Antibody replacements at a helical site on a VOC domain protein

The target is a VOC domain-containing protein from Bacteria candidate phyla, and the sequence used here may be one domain of it.

Target sequence: MKSNVAHIYLYVSDLKNSYGFYSKFLTFLDYRETVNKDWGFAFNNGGTSIWFEKARPGYVEKGYHRKRIGLNHLAFRVNSKEEVDKFYTEFLNANEIPTLYETPKPFPEYEEGYYAVYFEDPDRIKLEVAYYP

The binder is an antibody Fv that starts as: VH: QVQLVQSGAEVKKPGASVKVSCKASGYTFTFFYINWVRQAPGQGLEWMGLIDPLSGKTNYAQKLQGRVTMTTDTSTSTAYMELRSLRSDDTAVYYCARGTIYGSADYWGQGTLVTVSS VL: DIQMTQSPSSLSASVGDRVTITCKASQNIKRQLGWYQQKPGKAPKRLIYSANNLLSGVPSRFSGSGSGTEFTLTISNLQPEDFATYYCQQKYSAPHTFGQGTKLEIK

The two are predicted to dock like this:
């Protein structure tokens, strides 16, 4: 029996801010918008859906923290080192989104040929765009 | 090379409307916002609003709500700003500017002078 | 609306001088502030984003600082081409308001 991740559902602090970020980010990676409602939105790439909803009152003010138990980061795989560099130049740098760890760079300690860039969404959810053989 | 090229200067009478165009090139049009900013003679910069070409959603300065409409045509990579019920104090240079995700105005058009006089 | 107040509104200085322009926001905008230079008859040019990040091609004599509600643009060793009007803009929330401008003139 084989399976894939069908969808991921994230809470965010502000739907408008997150939509502004994720609509551009995910469209750059060839996702399509599939849901856009007052309560949330979603994008799909033909394999995995990513859903977003505003966190309920009382849970927004603590914010997200990647060192708490839960999601550390979310990674998106692309097909080449050149695609990682293109994403950095045409999306991250062009939109003045800071990167983490002085990326893009190789990570041979993970795997030979591994090449990635790390950054944050508006809630500081850590994101990665990576190539690896 | 990112470029924003605007339509030419216009002279209008009070009560008329004006529609300024802004043709973008050198980047993927739907991945960035378009801001509109105006500057009356001898005055500072006034943010008028923005449009997201991907969704068509707009956000207008409250002062202009009801008189301004911003649209795009993604097939021609062109943004439009229409200002209605013109008054003499609408005389200004109107700029379009490409906006980053967080609202920065990184590349600007050359400006379009709109003169409103009786 | 977030109000952006620049000071001074105008300033006279000589080539070689160091000048400081201040921008105050009516509420906390974190570091979401840009600085623009505008010469007569030209569109504005962005110099600095996120309070202190200098764009490529902008001379290093320009620098920005600040966070929260108070921000500064510093121009050291003024050159003839630096005489212009300078604007701050907040991008923290719409409307993305500009300061009223600071005209820097040659003495």
């Amino acid at each position: 029996m084989k399976s894939n991740v069908a969808h991921i559902y994230l809470y965010v602090s502000d739907l408008k801010n997150s939509y502004g970020f994720y609509s551009k980010f995910l469209t750059f990676l060839d996702y399509r918008e599939t849901v856009n409602k007052d309560w949330g939105f979603a994008f799909n790439n033909g394999g995995t859906s990513i859903w977003f909803e505003k966190a309920r009152p009382g849970y927004v003010e603590k914010g997200y923290h990647r060192k708490r138990i839960g999601l550390n980061h979310l990674a998106f795989r692309v097909n080449s080192k050149e695609e990682v560099d293109k994403f950095y130049t045409e999306f991250l740098n062009a939109n003045e989104i800071p990167t983490l760890y002085e990326t893009p760079k190789p990570f041979p300690e993970y795997e030979e040929g591994y090449y990635a860039v790390y950054f944050e969404d508006p809630d500081r959810i850590k994101l990665e765009v990576a190539y690896y053989p | 090379q990112v470029q924003l090229v605007q339509s030419g200067a216009e002279v209008k009478k009070p009560g008329a409307s004006v529609k300024v165009s802004c043709k973008a090139s050198g980047y993927t049009f739907t991945f960035f916002y378009i801001n509109w900013v105006r500057q009356a003679p001898g005055q500072g910069l006034e943010w008028m609003g923005l449009i997201d070409p991907l969704s068509g959603k707009t956000n207008y300065a409250q002062k202009l709500q009801g008189r301004v409409t911003m649209t795009t045509d993604t097939s021609t990579s062109t943004a439009y700003m229409e200002l209605r019920s013109l008054r003499s104090d609408d005389t200004a240079v109107y700029y379009c500017a490409r906006g980053t995700i967080y609202g920065s105005a990184d590349y600007w058009g050359q400006g379009t002078l709109v003169t409103v006089s009786s | 609306d977030i109000q952006m107040t620049q000071s001074p509104s105008s300033l006279s200085a000589s080539v070689g001088d160091r000048v400081t322009i201040t921008c105050k926001a009516s509420q906390n905008i974190k570091r979401q502030l840009g600085w623009y230079q505008q010469k007569p008859g030209k569109a504005p040019k962005r110099l600095i984003y996120s309070a202190n990040n200098l764009l490529s091609g902008v001379p290093s004599r320009f620098s920005g600082s600040g966070s929260g509600t108070e921000f500064t643009l510093t121009i050291s060793n003024l050159q003839p081409e630096d005489f212009a009007t300078y604007y701050c803009q907040q991008k923290y929330s719409a409307p993305h308001t500009f300061g009223q401008g600071t005209k820097l003139e040659i003495k």

The site on the target spans two helical stretches and an adjoining loop. One stretch supplies Y19, G20, F21, S23, K24, T27 and F28, the other E90, F91, A94 and N95, and the loop adds E96 and I97.

Heavy and light chain residues carry the prefixes H: and L:, target residues have none, and numbering is sequential along each chain. All structures, gains, losses and neutral effects described here are computed, not measured.

At the start, K24 forms a salt bridge with H:D52, lies against H:Y33 and shares a backbone hydrogen bond with H:T30. In CDR-H3, H:I101 touches both helical stretches, while E96 is held by H:S104, L:R46 and L:Y49. Each candidate is made from, and compared with, the working design, meaning the best one so far. Only a candidate that ranks higher takes its place.

The first candidate combines H:T30I with L:N53K and ranks far higher. In CDR-H1, isoleucine keeps the backbone hydrogen bond to K24, while L:53 in CDR-L2 has no lasting target contact before or after. The contacts do not explain the gain or show which replacement supplies it. Both enter the working design.

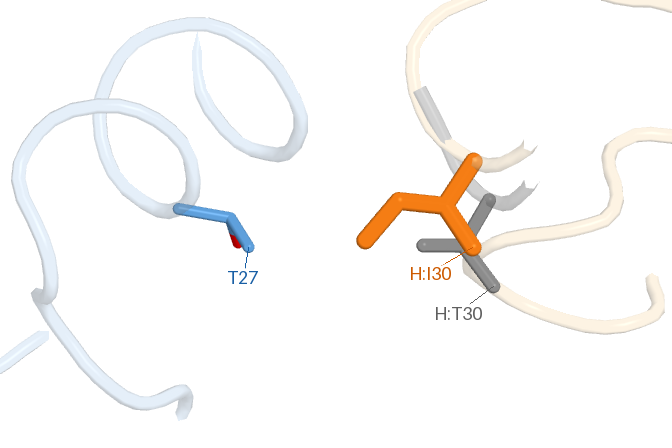
H:T30I beside T27, with the old side chain gray, the new one orange and target residues blue, as in all close-ups. In every panel, a dashed line is a polar contact in that particular model; the text follows the consensus of the predictions, so the two can differ.

Pairing H:D106N with L:R31K is predicted to be neutral. Aspartate in CDR-H3 only grazes A94, and the uncharged asparagine grazes A94 and E96. Neither basic side chain at L:31 in CDR-L1 engages the target steadily. Little changes at the interface, and the pair is not kept.

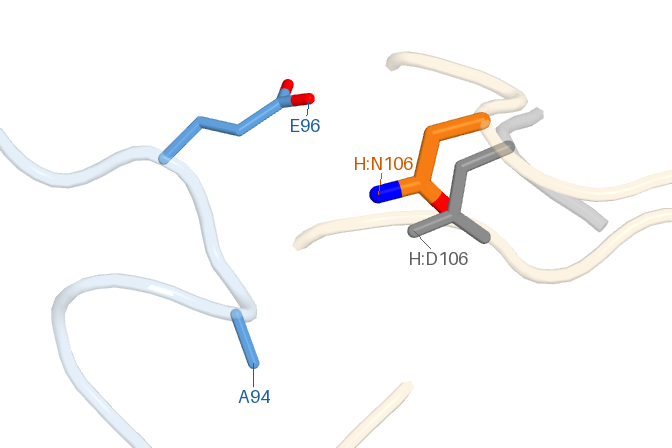
H:D106N near target residues A94 and E96.

For H:L54E with H:S55W, both in CDR-H2, the predicted effect is strongly negative. H:L54 normally rests on S23, K24 and T27, and H:S55 on Y19. The candidate cannot be placed reliably, so its contacts are unknown. A charge in place of a packing leucine, or a bulky ring in place of serine, may disrupt the fit against this helix.

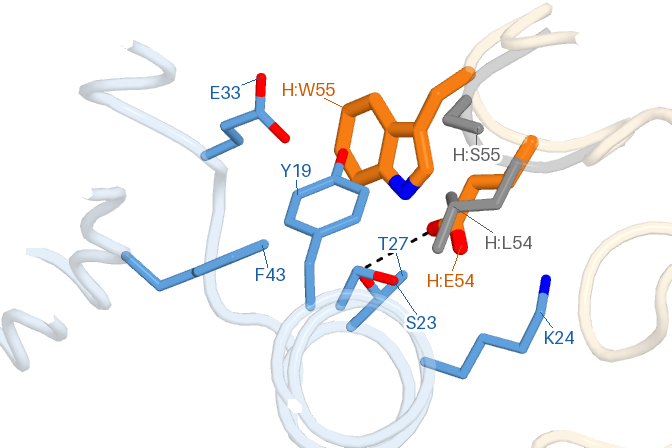
H:L54E and H:S55W with target residues Y19, S23, K24, T27, E33 and F43.

A candidate carrying H:I101A and L:Y49V ranks far lower. Alanine keeps the backbone hydrogen bond to N95 and touches N95 and I97, but gives up isoleucine's packing against F21, K24 and F91. Valine at framework position L:49 loses the tyrosine's contact with E96. H:Y102 now meets I97, which apparently cannot offset the packing lost by the two smaller side chains.

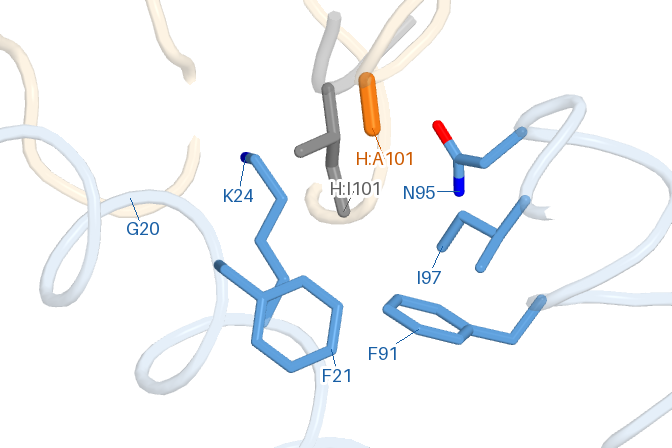
H:I101A among target residues G20, F21, K24, F91, N95 and I97.

With H:Y102R and L:Y49H, the ranking is essentially unchanged. H:Y102 in CDR-H3 only brushes F21, I97 and P122, whereas arginine lies against the oppositely charged E96. Histidine preserves a ring's contact with E96, and H:T100 also comes to touch that glutamate. The added contacts bring no net predicted benefit, and the working design stays as it is.

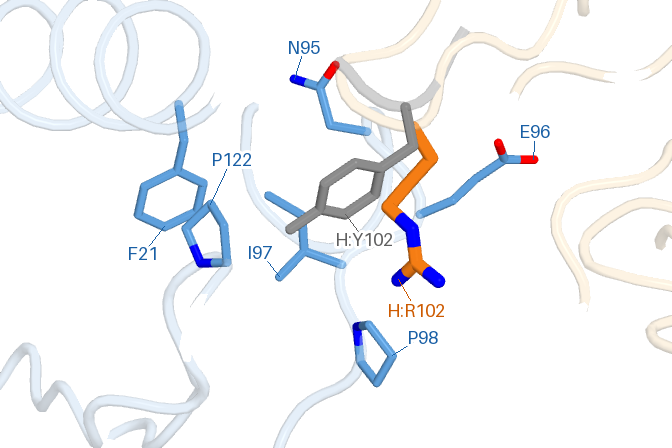
H:Y102R with target residues F21, N95, E96, I97, P98 and P122.

Together, H:S55L and L:Y49D are predicted to destabilize the complex. Leucine touches Y19 just as serine does. Aspartate, however, replaces the ring resting on E96 with a negative charge close to that glutamate. Repulsion is the likelier cause, although the leucine is not tested alone.

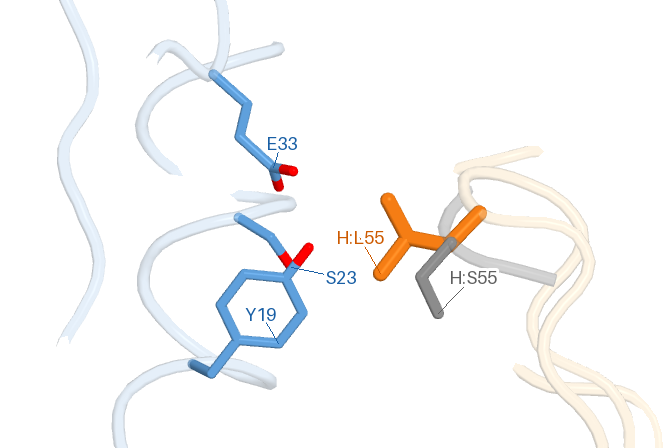
H:S55L near target residues Y19, S23 and E33.

The combination of H:F32E and L:Y49N is predicted to be highly deleterious. In the working design, H:F32 in CDR-H1 covers A94 and N95, next to where L:Y49 meets E96. No dependable binding arrangement emerges for the candidate. Removing both rings plausibly strips packing from this patch, and the glutamate brings negative charge toward a region that already holds E90 and E96.

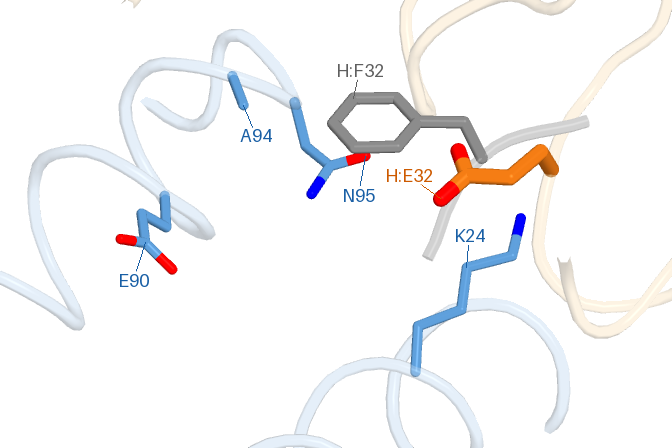
H:F32E with target residues K24, E90, A94 and N95.

Next come H:Y102F and H:D106T, which together rank far lower. Phenylalanine, lacking the tyrosine hydroxyl, settles against I97, and threonine trades a glancing contact with A94 for one with E96. Meanwhile H:I101 loses its packing on F91. This suggests that changes elsewhere in CDR-H3 can shift its main hydrophobic contact, though either replacement could be responsible.

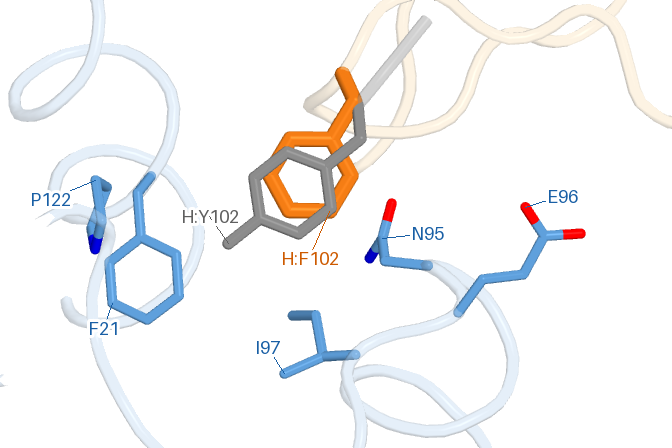
H:Y102F with target residues F21, N95, E96, I97 and P122.

The predicted effect of H:I30E with H:S104H is strongly negative. Glutamate retains the backbone hydrogen bond to K24. Histidine, in CDR-H3, loses the serine's hydrogen bond to E96 and finds no stable contact in return. A small hydroxyl may suit that spot better than a ring, but a cost from the new charge at H:30 cannot be excluded.

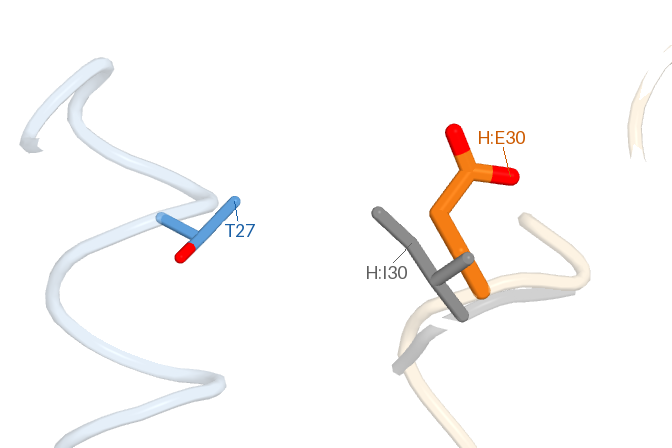
H:I30E beside target residue T27.

Making H:R98L and H:Y102W in CDR-H3 is predicted to destabilize the complex greatly. Both original residues are peripheral, with H:R98 skimming A94 and H:Y102 skimming F21, I97 and P122. The candidate's placement is too uncertain to give new contacts. Losing a charge at the loop's base or enlarging a ring might alter the loop's shape, but this is conjecture.

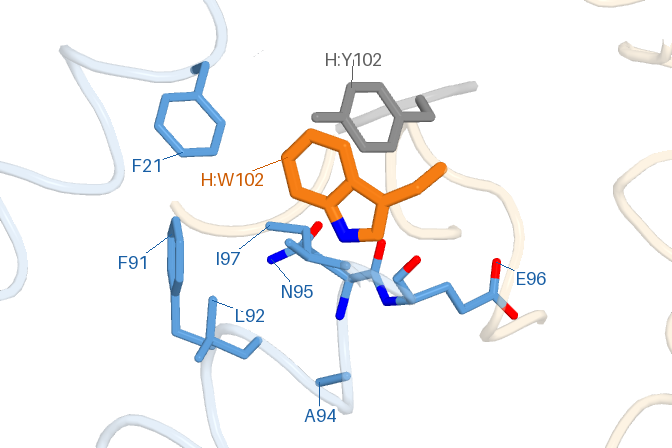
H:Y102W laid onto the working design's pose, with target residues F21, F91, L92, A94, N95, E96 and I97.

Combining H:I30V with H:I101M is predicted to be beneficial. Valine maintains the backbone hydrogen bond to K24. Methionine keeps the packing against F21, K24, F91 and N95 and the backbone bond to N95, and also reaches I97. Its neighbor H:T100 gains packing and a hydrogen bond with E96. The longer, flexible side chain probably fills the hydrophobic space between the helices more fully, although valine may contribute too. Both replacements join the working design.

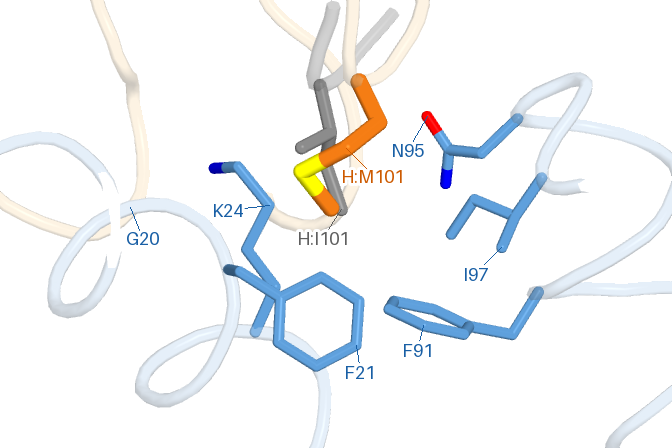
H:I101M among target residues G20, F21, K24, F91, N95 and I97.

A candidate with H:S55N and H:M101V ranks far lower. Asparagine forms a hydrogen bond to Y19 where serine simply packed. Valine keeps most of methionine's contacts but no longer reaches I97. Although H:Y102 gains contact with F21, both H:F31 and H:L54 lose their packing against K24, and H:F31 loses a backbone hydrogen bond to N95. Either replacement may have shifted how the loops sit on the helices.

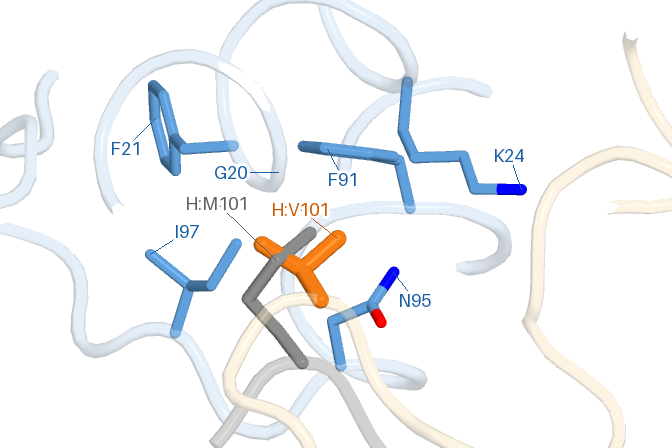
H:M101V among target residues G20, F21, K24, F91, N95 and I97.

When H:M101V is paired with H:T28S instead, the predicted effect is again strongly negative. Serine in CDR-H1 adds a hydrogen bond to E90 where threonine had no regular partner. Valine, however, loses K24 and I97, H:F31 loses its backbone bond to N95, and H:T100 lets go of E96. Two large drops sharing this valine suggest that it is too short for H:101, though neither isolates it.

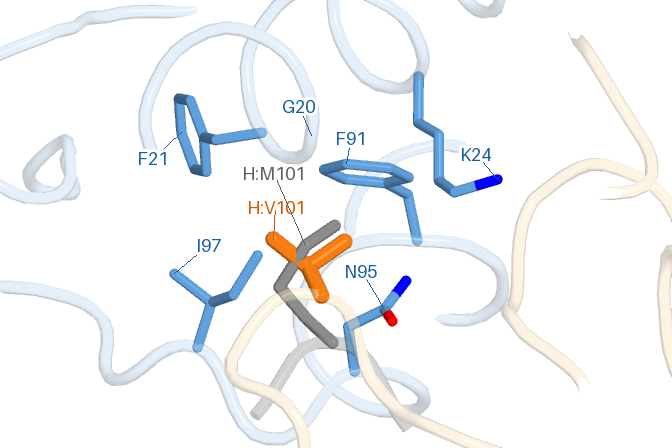
H:M101V with target residues G20, F21, K24, F91, N95 and I97.

H:D106N together with L:A94L is predicted to be highly deleterious. Asparagine again adds a faint contact with E96 to the one with A94, and L:94 in CDR-L3 has no persistent target contact in either form. Elsewhere, the hydrogen bonds from H:F31 to N95 and from H:T100 to E96 disappear. Because H:D106N was earlier part of a neutral pair, the cost may come from the leucine or from a greater sensitivity of the current working design.

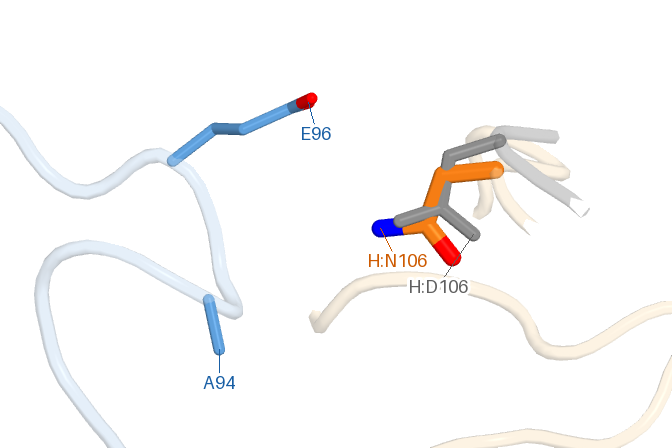
H:D106N beside target residues A94 and E96.

The candidate bearing H:D106L and L:Y49N ranks far lower. It replaces the aspartate that grazes A94 and the ring that rests on E96, and no trustworthy arrangement of the complex results. Lost packing on E96 would fit the other replacements at L:49, though leucine could also disturb CDR-H3.

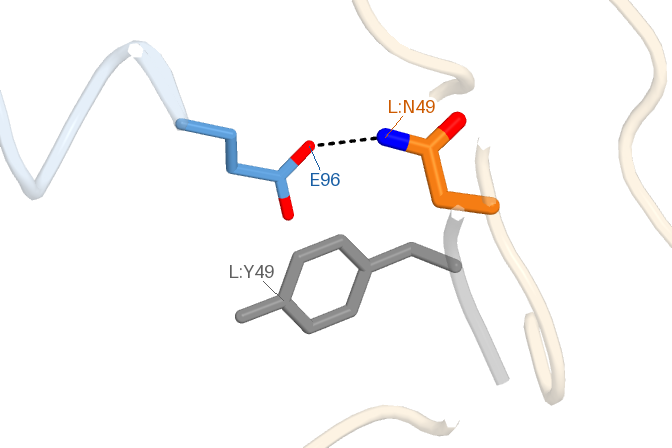
L:Y49N beside target residue E96.

The best design overall carries H:T30V, H:I101M and L:N53K relative to the start. It ranks far higher than the starting antibody, and its interface is predicted with confidence.

Final sequence: VH: QVQLVQSGAEVKKPGASVKVSCKASGYTFVFFYINWVRQAPGQGLEWMGLIDPLSGKTNYAQKLQGRVTMTTDTSTSTAYMELRSLRSDDTAVYYCARGTMYGSADYWGQGTLVTVSS VL: DIQMTQSPSSLSASVGDRVTITCKASQNIKRQLGWYQQKPGKAPKRLIYSANKLLSGVPSRFSGSGSGTEFTLTISNLQPEDFATYYCQQKYSAPHTFGQGTKLEIK

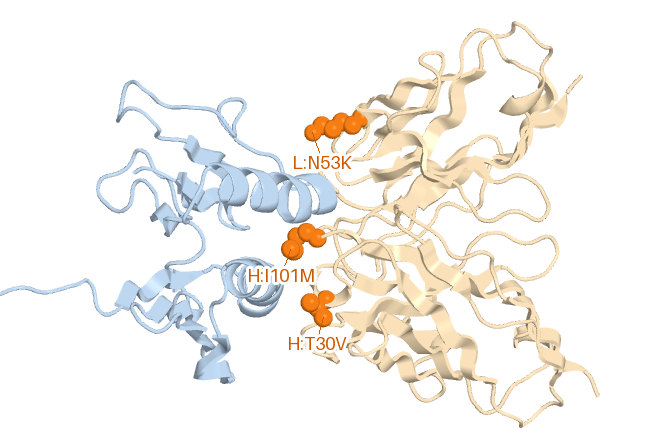
The whole final complex, with the target pale blue, the binder pale orange and the side chains that differ from the start as orange spheres.

Against this target, the predictions favor a long hydrophobic side chain at H:101, touching F21, K24, F91, N95 and I97. The best design has methionine there, and every candidate with alanine or valine ranks far lower. Around K24, the favored interface keeps the H:D52 salt bridge, packing from H:F31, H:Y33 and H:L54, and a backbone hydrogen bond from H:30. Both gains include a branched hydrophobic residue at H:30, and the larger also includes L:K53, though their separate shares are unknown. On the other side, H:F32 covers A94 and N95, while E96 is met by the positive charge of L:R46, a hydrogen bond from H:T100 and a ring at L:49, where histidine appears tolerated in place of tyrosine.

The predictions disfavor candidates with acidic residues at H:32, H:54 or L:49, without a ring at L:49, or with larger side chains in place of H:S55 or H:S104, although each of these lessons rests on paired replacements. They also suggest caution at H:R98, H:Y102 and H:D106, which hardly meet the target but may help hold CDR-H3 in place.